The target is the autoproteolytic subunit of bacterial translesion error-prone DNA polymerase V.

Target sequence: MHVDAIYAPDLSTPYKLPVFIGRLPAGFPSPADDYIEGKLDLNRHLIKHPAATFFVRVTGDSMLEAGIHSGDILIVDRSLEATDGSVIVAALDGELTVKRLYQRAQTIRLLPENKNYQPIDIHPHQSFEIWGVVTNVIHAL

Starting binder: GKLIIDIRPIDDKDRPEISLEYDGDYLELIIKDKKDKEPQEFIFNADDPEAQEILSIFDVVLKSLQ

Computed backbone of the complex, before any changes:
Amino acid sequence: MHVDAIYAPDLSTPYKLPVFIGRLPAGFPSPADDYIEGKLDLNRHLIKHPAATFFVRVTGDSMLEAGIHSGDILIVDRSLEATDGSVIVAALDGELTVKRLYQRAQTIRLLPENKNYQPIDIHPHQSFEIWGVVTNVIHAL
Amino acid sequence: GKLIIDIRPIDDKDRPEISLEYDGDYLELIIKDKKDKEPQEFIFNADDPEAQEILSIFDVVLKSLQ
């Protein structure tokens, strides 16, 4: 699965992008835990680290079994440590890809979530850089 | 027609599922958290400042669908 676009938060707000602030209109029920001074705080529900979060649009079908379809937007958090089993955005030999990380002992593999694709072994001489951990999938209907 | 955007967690069972519906006049936000017995539903007039702020956060998604 390939990245075909990268979307950064608005840089006019230092390290708080994107920040979600909503207000419940009068007469609607609201849970007390989700609101600050009568406003909905979407950061509690969606984005834990706004300054470290970016969005990517993806193409291909190698992650279908993870529920990621071609044309989806992924929410990616650069502040999270990638561990074994994380879905990641990574640069491999200059190409951005989305895969599940296999990281055990000294072995690193990039696993597809589709039976029609093969794992990619990462060797020490390859250019490999993890850009971040995928936290959410945005799918438009 | 409506624009419907589903936002689901990739692997974290403790993160909520979020749905946005937007018809040009109203923005509806539905938050499904497993800790809650029922989904939370929020409805805004589209010209409400809070609704415009929510839409701006998803502006990249909205532009990519055009």
């Amino acid at each position: 699965m390939h990245v075909d676009a990268i979307y950064a938060p608005d840089l006019s707000t230092p390290y708080k992008l994107p920040v979600f602030i909503g207000r419940l209109p009068a007469g609607f029920p609201s849970p007390a835990d989700d609101y600050i001074e009568g406003k909905l705080d979407l950061n509690r529900h969606l984005i834990k680290h706004p300054a470290a979060t970016f969005f990517v649009r993806v193409t291909g079908d190698s992650m279908l079994e993870a529920g990621i379809h071609s044309g989806d937007i992924l929410i990616v958090d650069r502040s999270l440590e990638a561990t074994d089993g994380s879905v990641i955005v990574a640069a491999l030999d200059g190409e951005l890809t989305v895969k599940r990380l296999y990281q055990r002992a000294q072995t690193i593999r990039l696993l597809p979530e589709n039976k029609n694709y093969q794992p990619i072994d990462i060797h020490p001489h390859q250019s490999f850089e993890i850009w971040g951990v995928v936290t959410n999938v945005i799918h438009a209907l | 027609g409506k624009l419907i955007i589903d936002i689901r967690p990739i692997d974290d069972k403790d993160r909520p599922e979020i749905s946005l519906e937007y018809d040009g006049d109203y923005l509806e936000l539905i938050i499904k958290d497993k800790k809650d017995k029922e989904p939370q539903e929020f409805i805004f007039n589209a010209d409400d400042p809070e609704a415009q702020e929510i839409l701006s956060i998803f502006d990249v998604v909205l532009k990519s669908l055009q």

Every structure and outcome here comes from prediction, and no affinity has been measured.

What does S56R+V60P do in the binder's helix, where Ser56 has no steady target contact and Val60 rests on target Tyr7 and Phe55?

The pair is predicted to improve binding and becomes the template, the best design so far. Arg56 hydrogen-bonds to the backbone of target Asp10 and lies against Tyr15, while Pro60 keeps only Tyr7. Arginine's reach probably helps it engage a loop that serine misses.

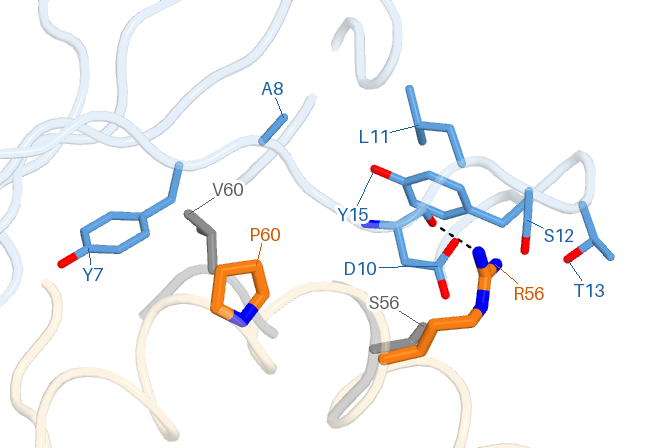
S56R+V60P near target Tyr7, Asp10 and Tyr15, with old side chains gray, new ones orange and target residues blue. The close-ups each come from a single predicted structure, whose polar contacts are dashed; the text follows the consensus of the predictions, so the two can differ.

How does D6H+R15L+I43F+I57L fare? Asp6, in the first strand, pairs its backbone with target His139 and touches Leu141; loop residue Arg15 hydrogen-bonds to His45, Thr135 and Asn136; Ile43 makes no contact; helical Ile57 meets Tyr15 and Leu17.

Predicted affinity is higher, making this the template. Leu57 adds target Ile47, and Arg56 gains backbone bonds to Pro14 and Tyr15. His6 keeps the old contacts, Phe43 makes none, and Leu15 only grazes His45. A better-seated helix may outweigh the lost bonds.

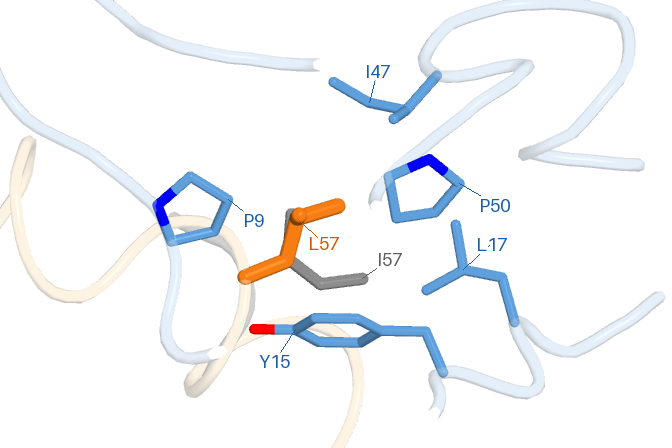
I57L beside target Tyr15, Leu17 and Ile47.

What follows from I7V+E50L+R56V+F58M? First-strand Ile7 sits against target Leu46, Asn136 and Ile138. In the helix, Glu50 touches Pro18 and Phe20, Arg56 bonds along the Asp10–Tyr15 loop, and Phe58 covers Leu46, Ile47 and Phe55.

This step is predicted to be very damaging and is dropped. Val7 keeps its partners and Leu50 keeps Phe20, but Val56 loses the loop and Met58 merely brushes Leu46. Losing both polar anchoring and aromatic packing probably explains it.

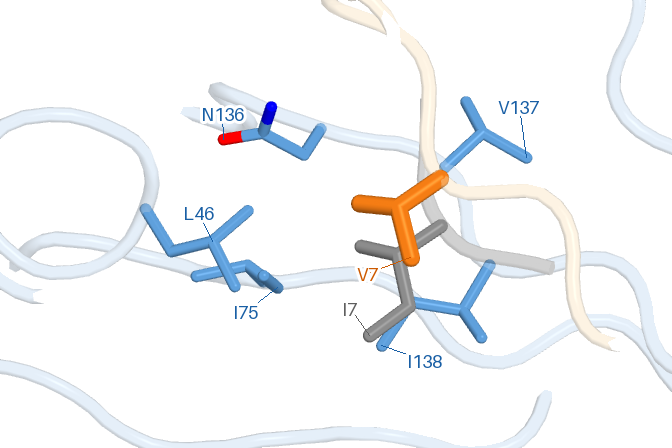
I7V among target Leu46, Asn136 and Ile138.

What about I5L+D11Y+I18V? Strand residues Ile5 and Ile18 touch target Ile138 and Ala140, and Leu46, respectively, while loop residue Asp11 forms a salt bridge with Arg100.

The combination ranks better and takes over as template. Tyr11 trades the salt bridge for packing on target Leu80, Val133 and Thr135, plus backbone pairing with Thr135. Leu5 and Val18 keep their partners, and Arg56 gains a salt bridge to Asp10. No single mutation can be credited.

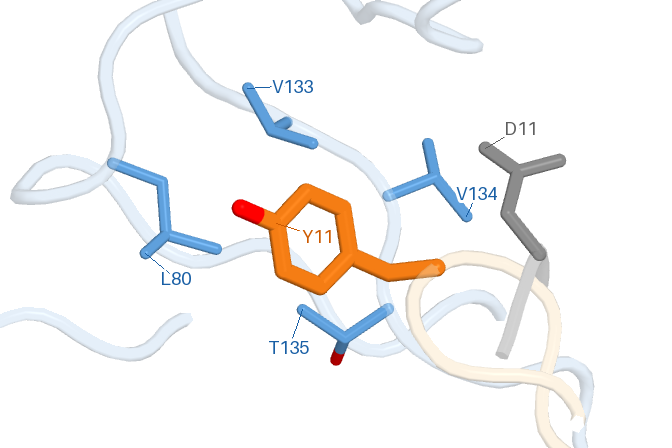
D11Y beside target Leu80, Val133 and Thr135.

How does the template respond to P9S+L57R, given that first-strand Pro9 skims target Thr135 and Asn136, and Leu57 nestles against Tyr15, Leu17 and Ile47?

Predicted affinity is much lower, so neither is kept. Ser9 stays peripheral, but Arg57 exchanges leucine's partners for target Pro50, and Arg56 loses its salt bridge. A charged side chain likely suits this hydrophobic patch poorly.

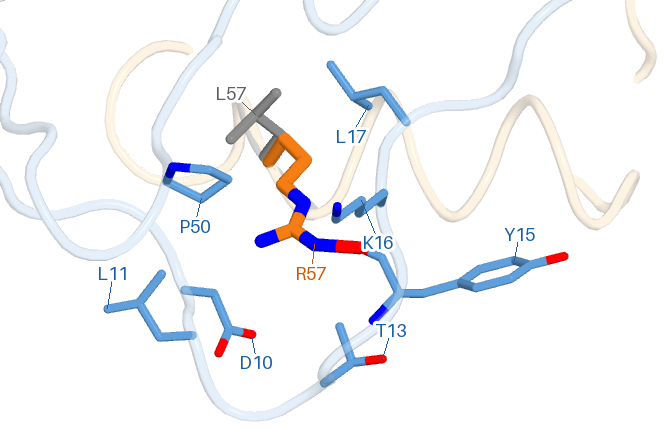
L57R near target Tyr15, Leu17 and Pro50.

Where does H6Y+L15G+L65A lead? His6 contacts target His139 and Leu141, Leu15 grazes Arg44 and His45, and Leu65, at the helix's end, rests on Ala140.

It ranks worse, and the template stands. Tyr6 preserves the contacts, Gly15 has none, and Ala65 scarcely reaches Ala140. Thinner packing and a floppier loop may both contribute.

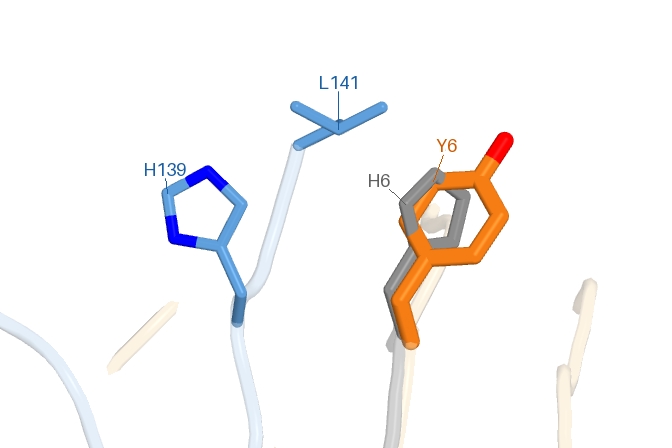
H6Y beside target His139 and Leu141.

What happens with R56S+P60W, which replaces the arginine bonded to the target's Asp10–Tyr15 loop and the proline on Tyr7?

The pair is predicted to impair binding and is discarded. The binder shifts, with Trp60 spreading over target Ala5, Tyr7, Phe55 and Ile73 and Ser56 touching nothing. The extra aromatic surface apparently cannot make up for arginine's bonds.

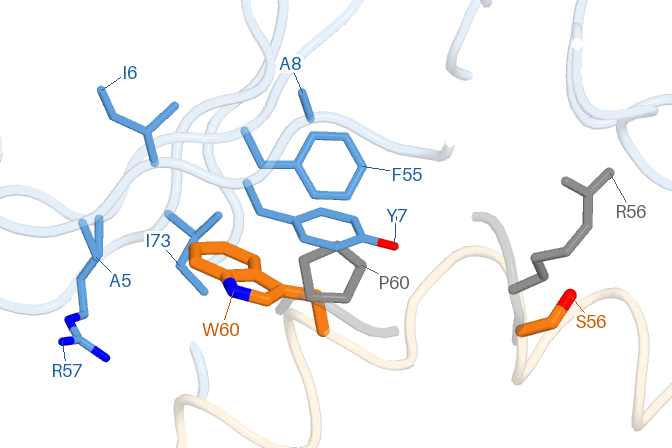
R56S+P60W near target Ala5, Tyr7, Phe55 and Ile73.

How do the helix mutations P60Q+V61T compare, when Pro60 touches target Tyr7 and Val61 fits against Phe55, Ile73 and Ile138?

They rank far worse and are not retained. Gln60 still meets Tyr7, but Thr61 holds only Ile73. Threonine resembles valine in shape, so its hydroxyl may be unwelcome in these nonpolar surroundings.

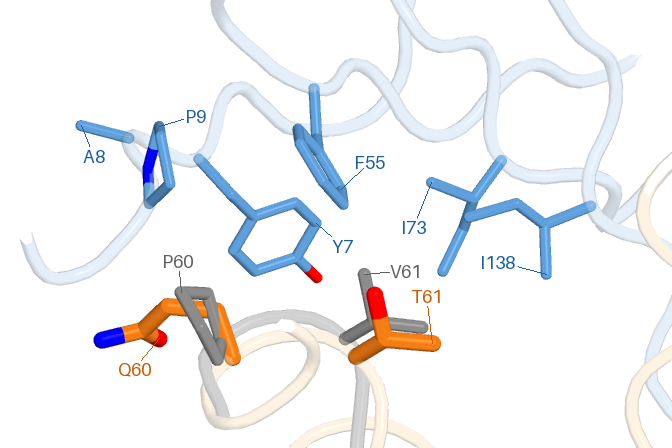
P60Q+V61T near target Tyr7, Phe55, Ile73 and Ile138.

What comes of L5G+R8Q+F44S+R56Y? Leu5 lies on target Ile138 and Ala140; first-strand Arg8 bonds to the backbones of Ala66, Gly67 and Val137; fourth-strand Phe44 touches Phe20; Arg56 holds the Asp10 loop.

The set is predicted to be very harmful, leaving the template unchanged. The binder moves: Gly5 makes only glancing contact, Gln8 keeps just the Val137 pairing, and Tyr56 loses the loop, though Ser44 still meets Phe20. Several anchors weaken together, so the cost cannot be apportioned.

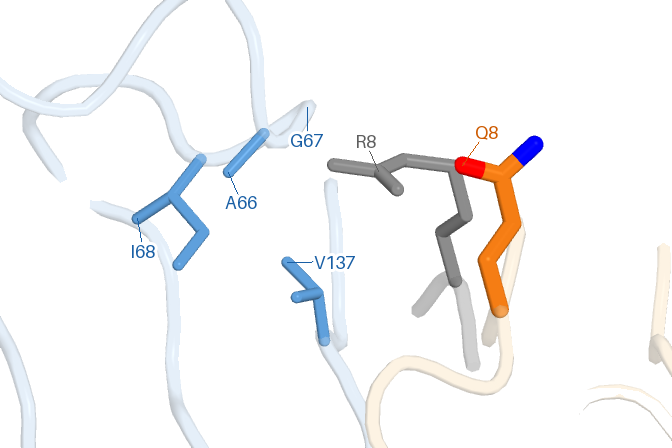
R8Q near target Ala66, Gly67 and Val137.

And R8Y+R56L+V61Y, replacing the arginines at target Gly67 and Asp10 and the valine against Phe55, Ile73 and Ile138?

Predicted affinity falls sharply, and the step is dropped. Tyr8 keeps bonds to target Gly67 and Val137, but Leu56 only brushes Tyr15, and Tyr61 swaps Phe55 for Ala140 as the binder shifts. Leucine cannot supply arginine's bonds, and tyrosine may be too bulky at 61.

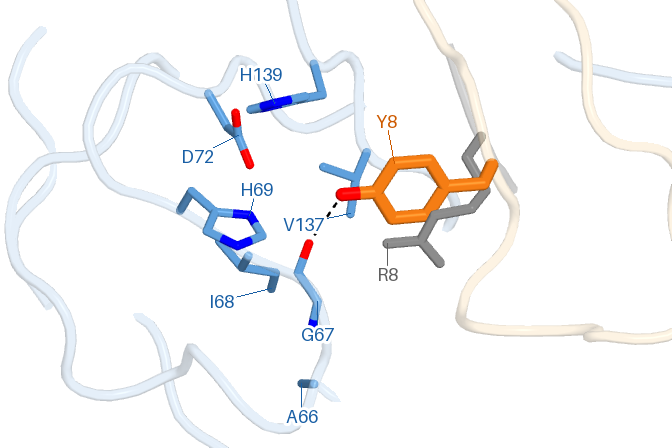
R8Y beside target Gly67, Val137 and His139.

What is the effect of I7F+R8K+F43L+P60G? Ile7 meets target Leu46, Asn136 and Ile138, Arg8 bonds to Ala66, Gly67 and Val137, Phe43 is contact-free, and Pro60 touches Tyr7.

This ranks worse and is set aside. Phe7 exchanges target Asn136 for Ile75, Leu43 touches nothing, and Gly60 hardly meets Tyr7. Lys8 retains only the Val137 pairing, suggesting that the other bonds depend on more than positive charge.

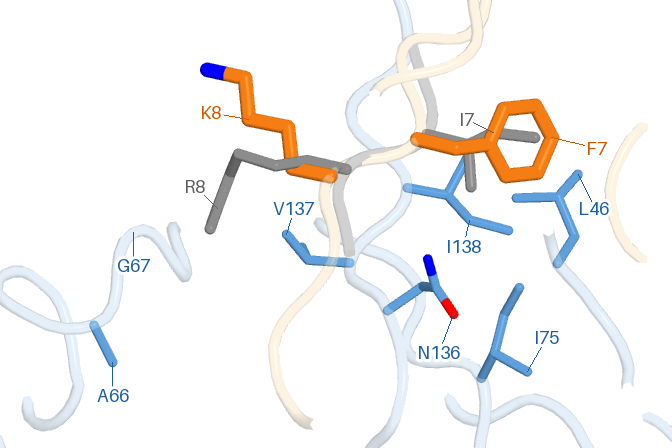
I7F+R8K near target Leu46, Gly67, Ile75 and Ile138.

How does Y11F+V18W+I54L turn out, with Tyr11 on target Leu80, Val133 and Thr135, Val18 on Leu46, and helical Ile54 on Pro18 and Leu42?

It is predicted to impair binding severely, so the template stays. Phe11 reproduces tyrosine's contacts. Trp18, however, moves to target Leu42 and His45, binder Ile7 loses Leu46, and Leu54 only skims Phe20 and Leu42. Tryptophan may crowd this closely packed region.

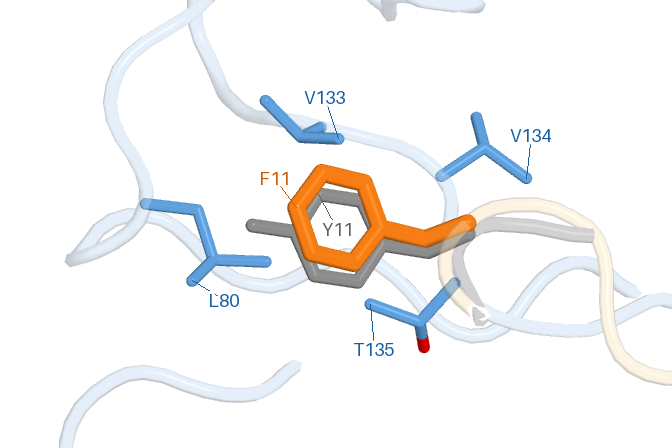
Y11F beside target Leu80, Val133 and Thr135.

What if V18I+F43I+P60V restores the starting residues, where Val18 touches target Leu46, Phe43 nothing, and Pro60 Tyr7?

Predicted affinity is lower, and the reversions are rejected. Ile18 keeps Leu46, Ile43 makes no contact, and Val60 adds Phe55. Yet binder Ile7 loses Leu46 and Phe58 loses Phe55, so the substitutes may displace their neighbors.

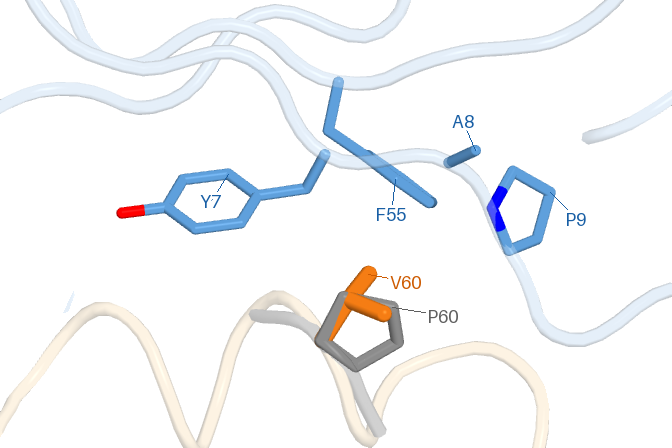
P60V beside target Tyr7 and Phe55.

What does N45Q+D48P+E53L bring? Strand residue Asn45 and loop residue Asp48 have no steady contacts, while helical Glu53 touches target Lys16 and bonds to its backbone.

The step is predicted to be harmful and is not adopted. Gln45 and Pro48 make no contacts either. Leu53 meets target Pro18 but cannot form the side-chain hydrogen bond, and Arg56 loosens from Asp10, plausibly weakening the helix's hold.

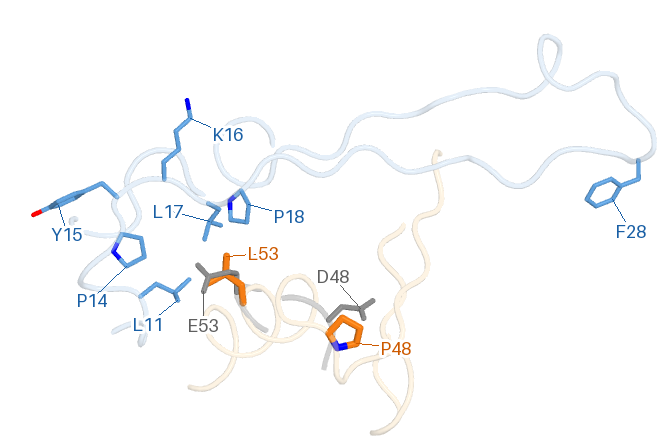
D48P+E53L near target Lys16 and Pro18.

How about P9R+K35L+F44S+R56F? Pro9 skims target Thr135 and Asn136, loop residue Lys35 touches nothing, Phe44 meets Phe20, and Arg56 bonds along the Asp10 loop.

The result ranks far worse and is discarded. Arg9 and Leu35 add no firm contact, Ser44 leaves Phe20, and binder Tyr11 loses Leu80 and Thr135. Phe56 lies against target Asp10 without hydrogen bonds, probably a major part of the cost.

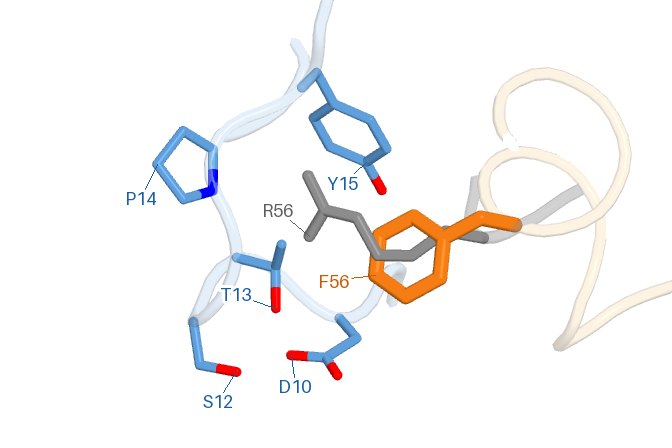
R56F near target Asp10, Thr13 and Tyr15.

What does L3F+V18G+V61N do, when first-strand Leu3 grazes target Leu141, Val18 rests on Leu46, and Val61 meets Phe55, Ile73 and Ile138?

It is predicted to be highly damaging, and the template holds. The binder repositions, Phe3 and Gly18 have no steady contacts, and Asn61 only brushes target Arg57. Removing both valines likely undermines the hydrophobic center of the interface.

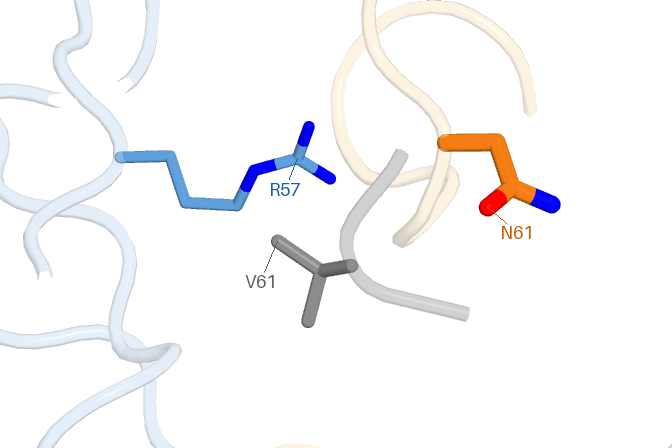
V61N near target Arg57.

How does Y11D+P16V+F43I+R56E perform? Tyr11 lies on target Leu80, Val133 and Thr135, loop residue Pro16 on His45, and Arg56 on the Asp10 loop; Phe43 is contact-free.

Predicted affinity is far lower, so the set is dropped. Asp11 regains target Arg100, Val16 barely reaches His45, and Ile43 touches Leu24. Glu56 loses the loop, where Asp10 may repel it.

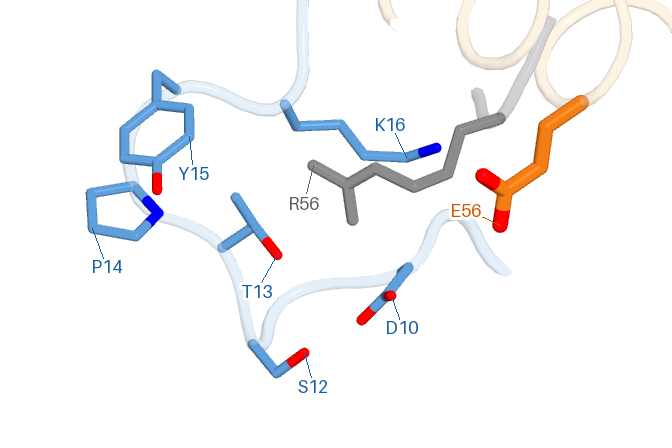
R56E near target Asp10, Thr13 and Tyr15.

What results from H6D+Y11D+F43I, with His6 on target His139 and Leu141, Tyr11 on Leu80, Val133 and Thr135, and Phe43 touching nothing?

These reversions are predicted to be tolerated, ranking about the same, and the template remains. Asp6 keeps the His139 pairing, Asp11 bridges to Arg100, and Ile43 makes no contact. Position 11 thus seems to accept either arrangement, pointing to R56E or P16V as the previous step's problem.

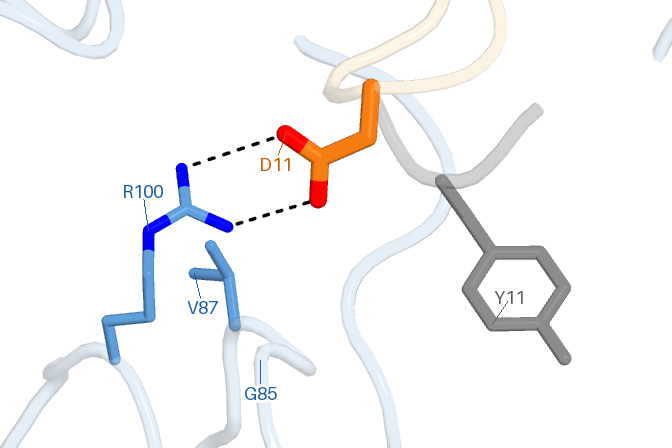
Y11D near target Val87 and Arg100.

The best design carries S56R+V60P, D6H+R15L+I43F+I57L and I5L+D11Y+I18V. It ranks far better than the start, with a confidently predicted interface.

Final binder: GKLILHIRPIYDKDLPEVSLEYDGDYLELIIKDKKDKEPQEFFFNADDPEAQEILRLFDPVLKSLQ

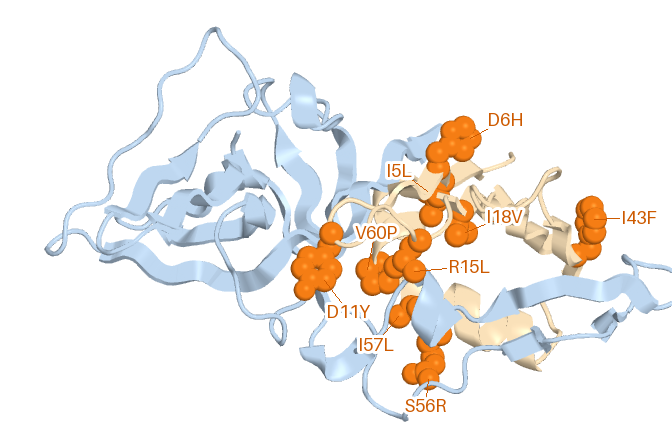
The final complex, target pale blue and binder pale orange, with side chains that differ from the start as orange spheres.

The predictions favor a binder whose first strand pairs with the target's Thr135–Leu141 stretch, with hydrophobic residues at 5 and 7 and arginine at 8 reaching the Ala66 and Gly67 backbones. On the helix, they favor Arg56 for the target's Asp10–Tyr15 loop, Glu53 for the Lys16 backbone, and Ile54, Leu57, Phe58, Pro60, Val61 and Leu65 for the adjoining nonpolar surface. A compact valine suits 18, against target Leu46, while positions 6, 11 and 43 appear more permissive.

Although mutations always come in groups, the predictions argue against replacing Arg56, putting charge at 57, placing polar or bulky residues at 61, and using glycine or tryptophan at 18.